Designing a nanobody against an Archaeoglobi CRM domain-containing protein

The target, a CRM domain-containing protein from Archaeoglobi: MKDVVTINVGKNGVTESLINEINFLLEKRGAVKVRMLRNFRESSGKDKKELAREIASKVKGRLVDFRGFVLTFER

The starting nanobody, numbered sequentially along its chain: QVQLVESGGGLAKPGGSLRLSCVATGTDILILVGGWYRQAPGKDRELVAEIDLKRDTNYADSVKGRFTISRDDAKNAVYLQMSDLKSEDTAVYYCNIRGFDLSRRPSRLQDYWGQGTRVTVSS

This is the structural model for those sequences.
Amino acid sequence: MKDVVTINVGKNGVTESLINEINFLLEKRGAVKVRMLRNFRESSGKDKKELAREIASKVKGRLVDFRGFVLTFER
Amino acid sequence: QVQLVESGGGLAKPGGSLRLSCVATGTDILILVGGWYRQAPGKDRELVAEIDLKRDTNYADSVKGRFTISRDDAKNAVYLQMSDLKSEDTAVYYCNIRGFDLSRRPSRLQDYWGQGTRVTVSS
């Protein structure tokens, strides 16, 4: 099984370009992991469920795993 | 353990309205899809309405334009506003939530069901 690519969400937050990259990789590779970095989590003022909902609402895939601060999506 | 608390059912007259509420009582549940199903006597359970994280909705044809599903993520709640009620809406209504219980390790995607709330529409 190939490693699933991980995309980090950092201080710039959930930008349209980040979402486009996640969706592109999800389409091409079938799965992608999204890691919420500490600087993103601390700067957002939101809890991890709110952040996960924000990301998942914009990703064109199924959220299949959520461990710690890492979301796993599948096409 | 996540439990679903349903309320808002009861007796209504034709043309009337009811609002069903379903609140997930459990710490840290992430609701992916919330929905309402119904089962009339002698019939199979059927989907009435569902709403996902993106707030996209799906309704049974028999309730379109009369029922509205919504969600309040701060309260972990899913609601069904039922308007212009008809006798054929008489059934037991069940809340369904698909989501992650983040208080567990590891968290798992699961379906949760309410115990049901009765709706009776009669003149």
């Amino acid at each position: 099984m190939k490693d699933v690519v991980t995309i980090n969400v950092g201080k710039n937050g959930v930008t349209e370009s980040l979402i486009n990259e996640i969706n592109f990789l999800l389409e091409k590779r079938g799965a992608v992991k999204v890691r919420m970095l500490r600087n993103f989590r601390e700067s957002s003022g939101k809890d991890k469920k709110e952040l996960a909902r924000e990301i998942a609402s914009k990703v064109k895939g199924r959220l299949v795993d959520f461990r710690g601060f890492v979301l796993t999506f599948e096409r | 353990q996540v439990q679903l608390v349903e309320s808002g059912g009861g007796l209504a007259k034709p043309g009337g309205s009811l609002r069903l509420s379903c609140v997930a009582t459990g710490t840290d549940i992430l609701i992916l899809v919330g929905g309402w199903y119904r089962q009339a006597p002698g019939k199979d359970r059927e989907l009435v309405a569902e709403i996902d994280l993106k707030r996209d909705t799906n309704y049974a044809d028999s309730v379109k334009g009369r029922f509205t599903i919504s969600r309040d993520d701060a309260k972990n709640a899913v609601y069904l506003q039922m308007s212009d009620l008809k006798s054929e809406d008489t059934a037991v209504y069940y809340c369904n939530i698909r989501g992650f219980d983040l208080s567990r390790r590891p968290s798992r995607l699961q379906d949760y069901w309410g115990q049901g709330t009765r709706v009776t529409v009669s003149s």

Every structure and binding outcome here comes from computation, and none from measurement.

In the binder's CDR1, Ile29 makes a backbone hydrogen bond to target Lys49, while Phe100 in CDR3 lies on target Leu63, Val64 and Asp65. Does the Ile29Gln, Phe100Ile variant show enhanced affinity over the starting design? No, predicted affinity is diminished, and the start remains the incumbent. Gln29 keeps the bond, but Ile100 misses Val64 and binder Leu30 leaves target Phe66. Thinner packing may be responsible.

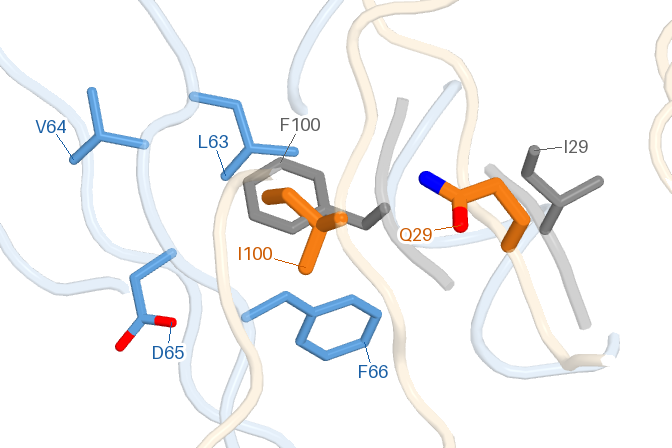
Phe100Ile and Ile29Gln with target Leu63 to Phe66; old side chains are gray, new ones orange and target residues blue. The close-ups each come from a single predicted structure, whose polar contacts are dashed; the text counts only contacts that most of the models share.

The binder's CDR2 Leu53 rests on target Arg53, and its CDR3 Arg104 has no lasting contact. What effect do Leu53Val and Arg104Leu have on binding? Predicted binding improves, making this the incumbent. Val53 sits on target Ala56 and Ser57, binder Leu32 reaches target Leu63, and Leu104 stays free. Valine may fit the helix better, or shedding a positive charge may suit this basic surface.

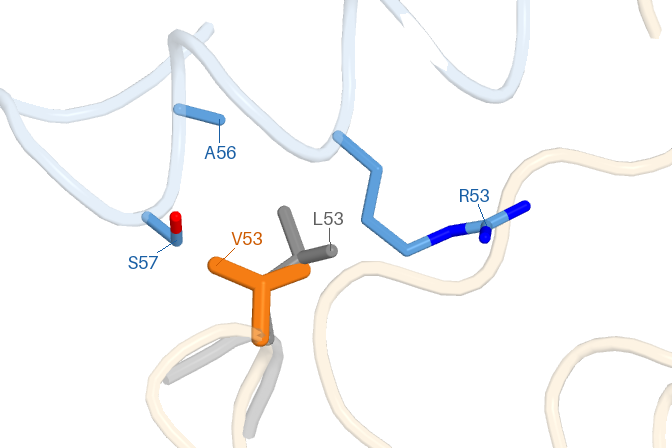
Leu53Val with target Arg53, Ala56 and Ser57.

Besides those Ile29 and Val53 contacts, binder Lys54 touches target Ser57 and hydrogen-bonds to the Val59 backbone. With Ile29Asn, Val53Lys and Lys54Gln, would the complex be more or less stable? Far less stable, the prediction says, with no reliable placement of the binder. A lysine near target Arg53 may be repelled.

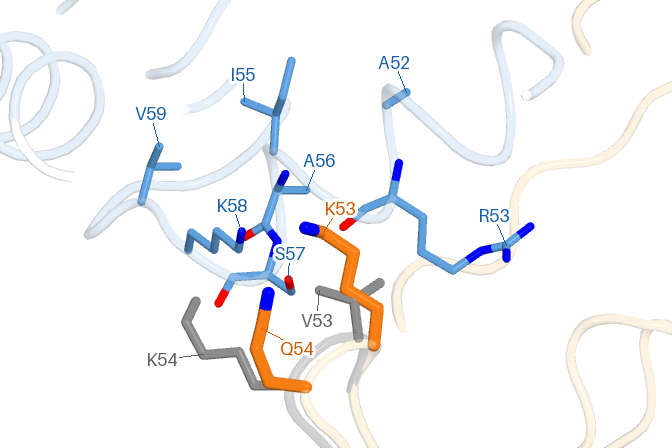
Val53Lys and Lys54Gln, laid onto the earlier pose, with target Arg53, Ala56, Ser57 and Val59.

Binder Leu32 touches target Leu63, and Phe100 now spans target Leu63 to Phe66. Are Leu32Asp and Phe100Leu likely to make the binder stickier? No, it is predicted to be less sticky. Asp32 forms a salt bridge with target Arg62, but binder Arg98 also comes near that arginine, Leu100 loses Phe66, and Ile29 loses its hydrogen bond. Repulsion and lost contacts may outweigh the bridge.

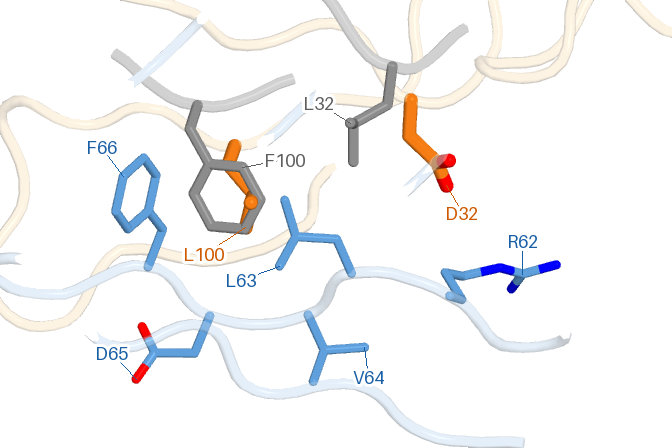
Phe100Leu and Leu32Asp with target Arg62 to Phe66.

Binder Leu30 and CDR3 Leu102 both lean on target Lys49 and Phe66, and Leu30 also meets target Arg53. True or false: Leu30Glu and Leu102Trp would boost affinity? False; computed affinity drops steeply, and the binding mode becomes uncertain. This patch may need compact hydrocarbon more than charge or bulk.

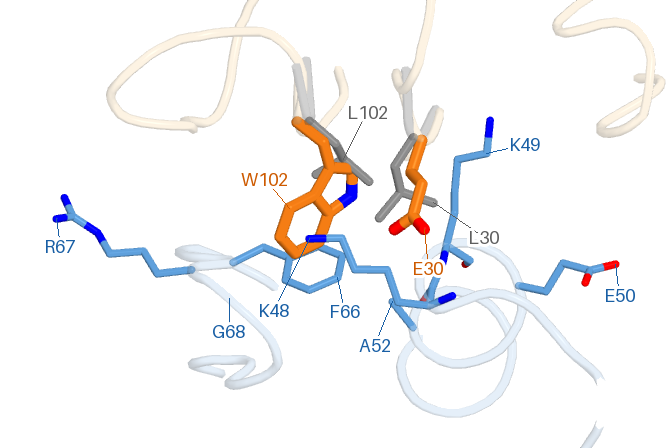
Leu102Trp and Leu30Glu, laid onto the earlier pose, with target Lys49, Ala52 and Phe66.

The binder's CDR1 Asp28 forms a salt bridge with target Lys49, Val53 covers target Ala56 and Ser57, and CDR3 Pro106 touches target Arg67. Would the Asp28Thr, Val53Ile, Pro106His variant be preferred? No; predicted binding is about equal, so the incumbent stays. Thr28 loses the bridge, Ile53 trades Ser57 for target Arg53, and His106 hydrogen-bonds to target Asp65 and Arg67. Gains and losses plausibly cancel.

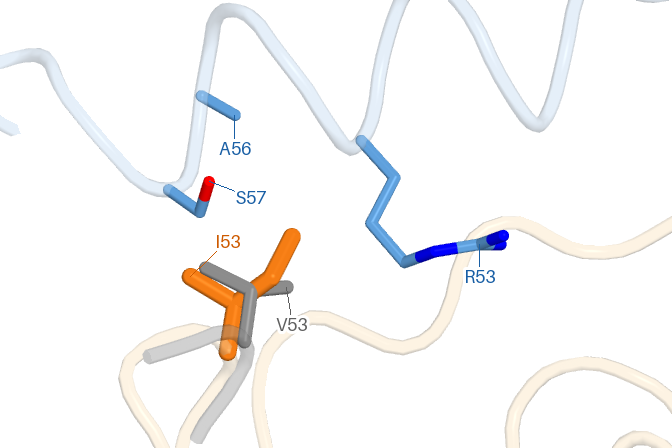
Val53Ile with target Arg53, Ala56 and Ser57.

Binder Leu32 contacts target Leu63, which CDR3 Leu109 only grazes, and Ser107 hydrogen-bonds to the target's Phe66 backbone. Do Leu32Ile, Ser107Tyr and Leu109Ile enhance affinity? No, it is predicted to be greatly diminished, and no dependable complex emerges. Tyrosine may be too large to sit so near the target strand.

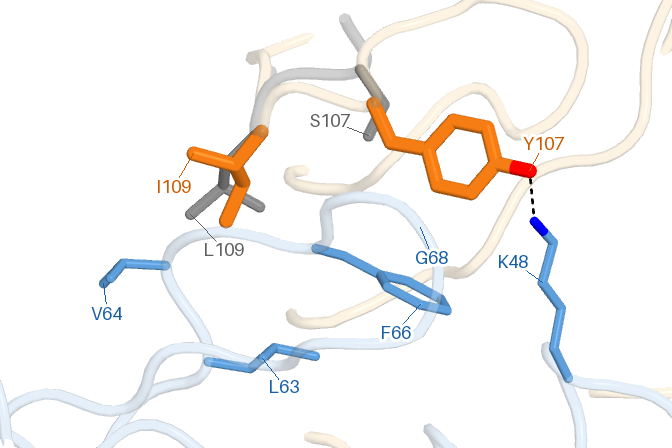
Ser107Tyr and Leu109Ile with target Leu63, Val64 and Phe66.

Binder Leu30 lies against target Lys49, Arg53 and Phe66, Leu32 against Leu63, and Ser107 bonds to Phe66. How do Leu30Phe, Leu32Pro and Ser107Gly affect binding? Modelled binding suffers. Phe30 adds target Ala52 and Leu63, and Gly107 bonds to Phe66 backbone to backbone, but Pro32 loses contact. Proline may distort CDR1, though this step cannot separate the mutations.

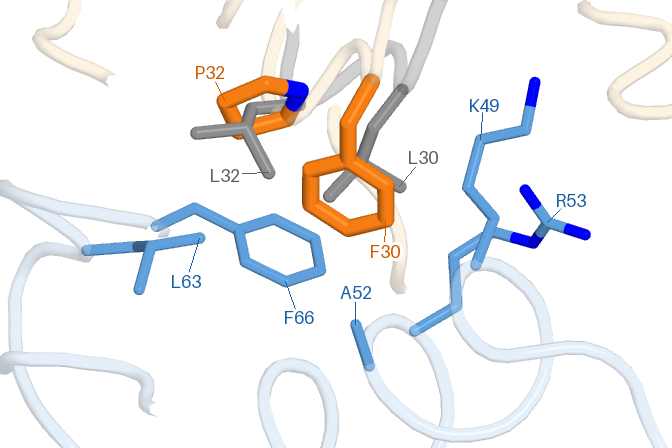
Leu30Phe and Leu32Pro with target Lys49, Ala52, Arg53, Leu63 and Phe66.

Binder Leu30 sits by target Phe66, Lys54 by Ser57 and Val59, and Phe100 along Leu63 to Phe66. Would Leu30Met, Lys54Tyr and Phe100Trp leave the complex more or less stable? Much less stable in the prediction, which finds no convincing arrangement. Tyrosine may forfeit the lysine's hydrogen bond, and tryptophan may crowd the strand.

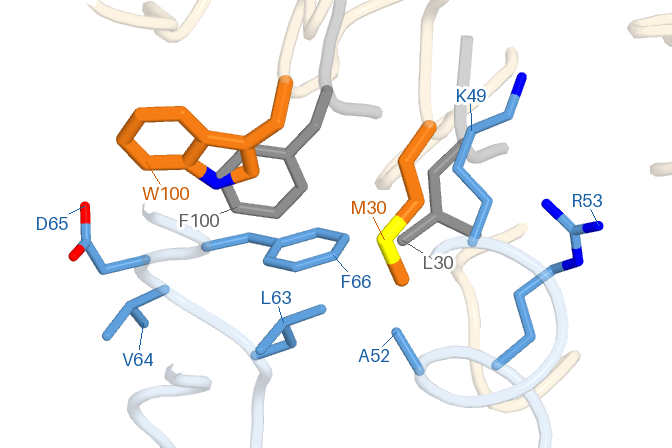
Leu30Met and Phe100Trp with target Lys49, Arg53 and Leu63 to Phe66.

Binder Ile29 bonds to target Lys49, Val53 touches Ala56 and Ser57, and Leu102 touches Lys49 and Phe66. Would Ile29Leu, Val53Met and Leu102Ile make the binder stickier? No, it is expected to be far less sticky. Leu29 only brushes Lys49, Met53 exchanges Ser57 for target Arg53, and Ile102 adds target Lys48. These modest shifts do not explain so large a drop.

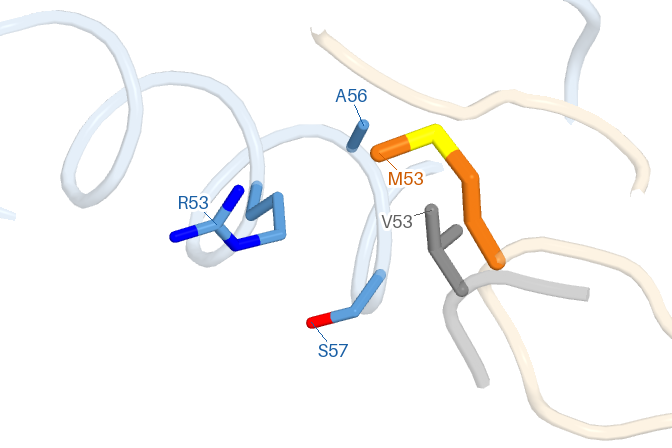
Val53Met with target Arg53, Ala56 and Ser57.

Binder Phe100 covers target Leu63 to Phe66, and Pro106 meets target Arg67. True or false: Phe100Trp with Pro106Glu would raise affinity? False; predicted affinity falls sharply, with no trustworthy pose. Both Trp100 variants end this way, suggesting an oversized ring, although glutamate could also be repelled by target Asp65.

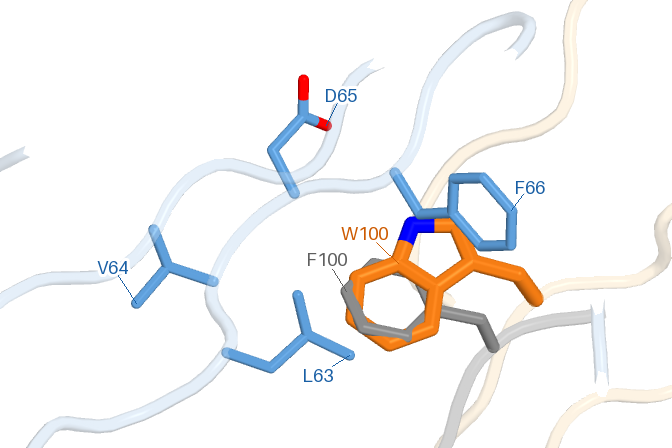
Phe100Trp with target Leu63 to Phe66.

Binder Leu30 and Leu102 pack against target Lys49 and Phe66, whose backbone Ser107 holds. Would the Leu30Asp, Leu102Gln, Ser107Ile variant be preferred? No, the incumbent is predicted to bind far better, and the variant cannot be placed with confidence. Polar replacements probably strip the hydrophobic cover from Phe66.

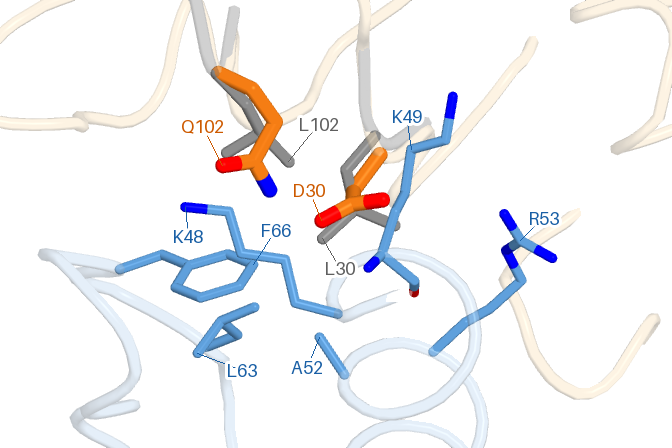
Leu30Asp and Leu102Gln, laid onto the earlier pose, with target Lys49, Arg53 and Phe66.

Within the binder's CDR3, Phe100 lies on target Leu63 to Phe66, Arg105 has no stable partner, and Pro106 touches target Arg67. Do Phe100Leu, Arg105Tyr and Pro106His enhance affinity? Yes, predicted affinity is enhanced, and all three join the incumbent. Leu100 keeps Leu63 and Asp65, while Tyr105 rests on target Arg67 and Gly68 and pairs with the Gly68 backbone. His106 hydrogen-bonds to Asp65, and binder Arg108 forms a salt bridge with it. Closer pairing of the loop with the target strand may explain the gain.

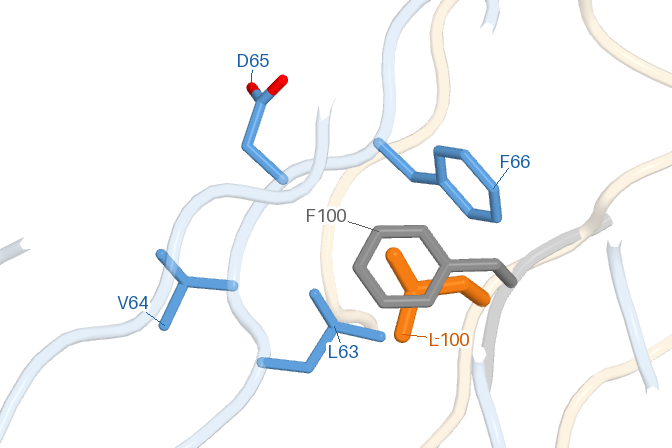
Phe100Leu with target Leu63 to Phe66.

Binder Leu32 still touches target Leu63, and CDR2 Asp56 has no regular contact. What do Leu32Asp and Asp56Arg do to binding? Computed binding suffers. Asp32 bridges to target Arg62 and Arg56 finds no partner, while binder Ile29 and Leu30 leave target Lys49. The shift in CDR1, or the added positive charge, may cost more than the bridge earns.

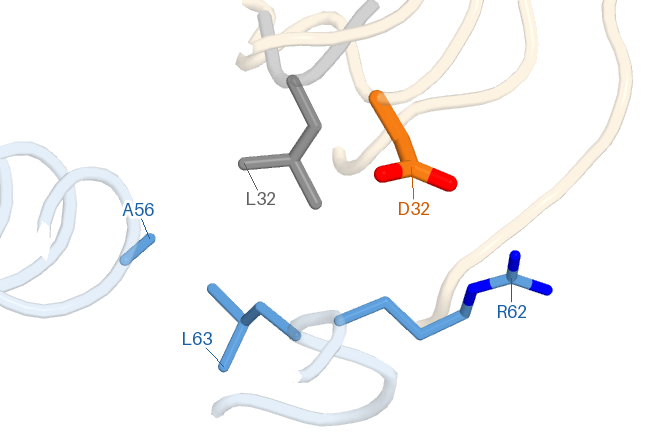
Leu32Asp with target Ala56, Arg62 and Leu63.

Binder Leu32 meets target Leu63, Leu102 meets Lys49 and Phe66, and Arg108 pairs with Asp65. With Leu32Lys, Leu102Val and Arg108Tyr, would the complex be more or less stable? It is predicted to be far less stable, with no credible docking. Lysine may repel target Arg62, valine may fall short of Phe66, and tyrosine cannot form the salt bridge.

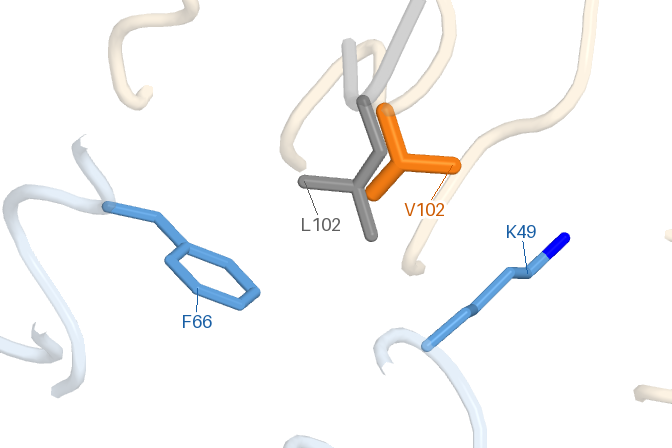
Leu102Val, laid onto the earlier pose, with target Lys49 and Phe66.

Binder Leu32 rests on target Leu63, whereas CDR3 Arg98 and Ser103 have no persistent contacts. Are Leu32Asp, Arg98Lys and Ser103Gly likely to make the binder stickier? Yes, the prediction is stickier, and this becomes the incumbent. Asp32 bridges to target Arg62, which Lys98 only skims, Gly103 stays free, and binder Leu30 moves onto target Ala52 and Leu63. Both earlier Asp32 variants kept Arg98, so lysine may interfere less with the bridge, though glycine could also contribute.

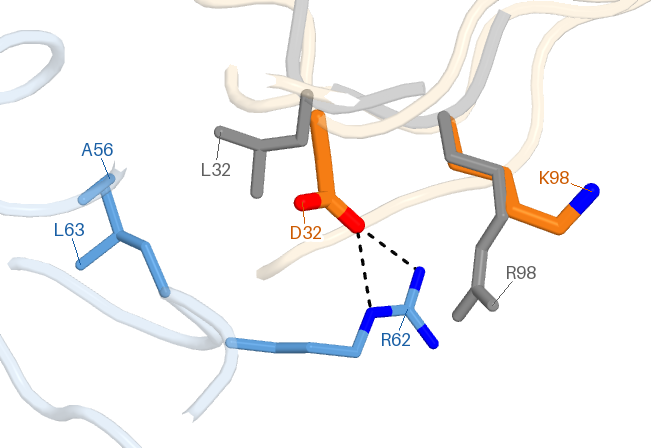
Leu32Asp and Arg98Lys with target Ala56, Arg62 and Leu63.

Binder Tyr105 lies on target Arg67 and Gly68, and Ser107 on Phe66, each making a backbone-to-backbone hydrogen bond. True or false: Tyr105Thr and Ser107Leu would boost affinity? False; modelled affinity goes down heavily. Thr105 disengages, Leu107 touches Phe66 without the bond, and binder His106 loses its bond to target Asp65. The loop seems to peel away from the strand.

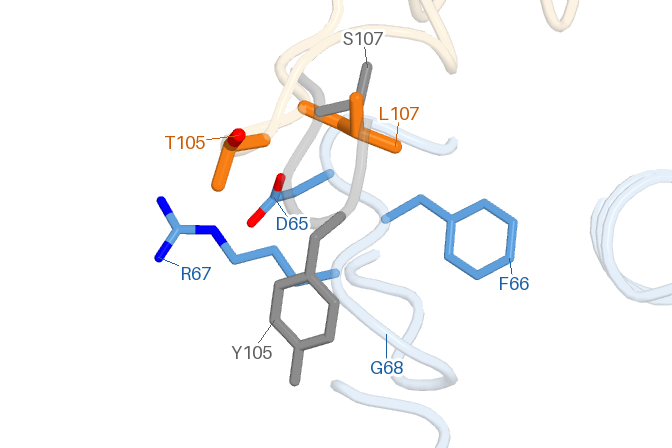
Ser107Leu and Tyr105Thr with target Asp65 to Gly68.

The best design is the last incumbent, carrying Leu32Asp, Leu53Val, Arg98Lys, Phe100Leu, Ser103Gly, Arg104Leu, Arg105Tyr and Pro106His. It is predicted to bind far better than the start, with a confidently modelled interface.

Its sequence: QVQLVESGGGLAKPGGSLRLSCVATGTDILIDVGGWYRQAPGKDRELVAEIDVKRDTNYADSVKGRFTISRDDAKNAVYLQMSDLKSEDTAVYYCNIKGLDLGLYHSRLQDYWGQGTRVTVSS

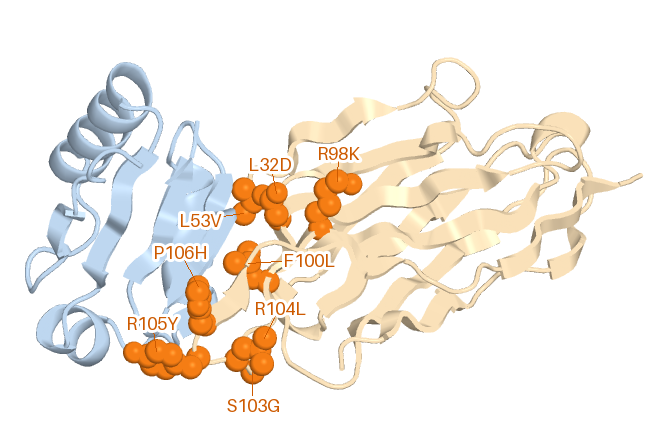
The final complex, with the target pale blue, the binder pale orange and side chains that differ from the start as orange spheres.

What does this target want from a binder? The predictions favour a CDR3 that follows the target from Val64 to Gly68, with backbone bonds from binder positions 105, 107 and 109. Tyrosine at 105, a hydrogen-bonding histidine at 106 and a small serine at 107 suit that arrangement. Leucines at binder 30, 100 and 102 cover target Ala52, Leu63 and Phe66, and compact Val53 fits the helix beside Lys54, which bonds to the target's Val59 backbone. Binder Asp28, Asp32 and framework Asp73 pair with target Lys49, Arg62 and Arg53 respectively, although Asp32 is favoured only alongside Lys98 and Gly103.

The predictions disfavour replacing binder Leu30 or Leu102, tryptophan at 100, bulk at 107, and lysine at 32 or 53. Because every step combines mutations, these preferences are inferred from groups of changes.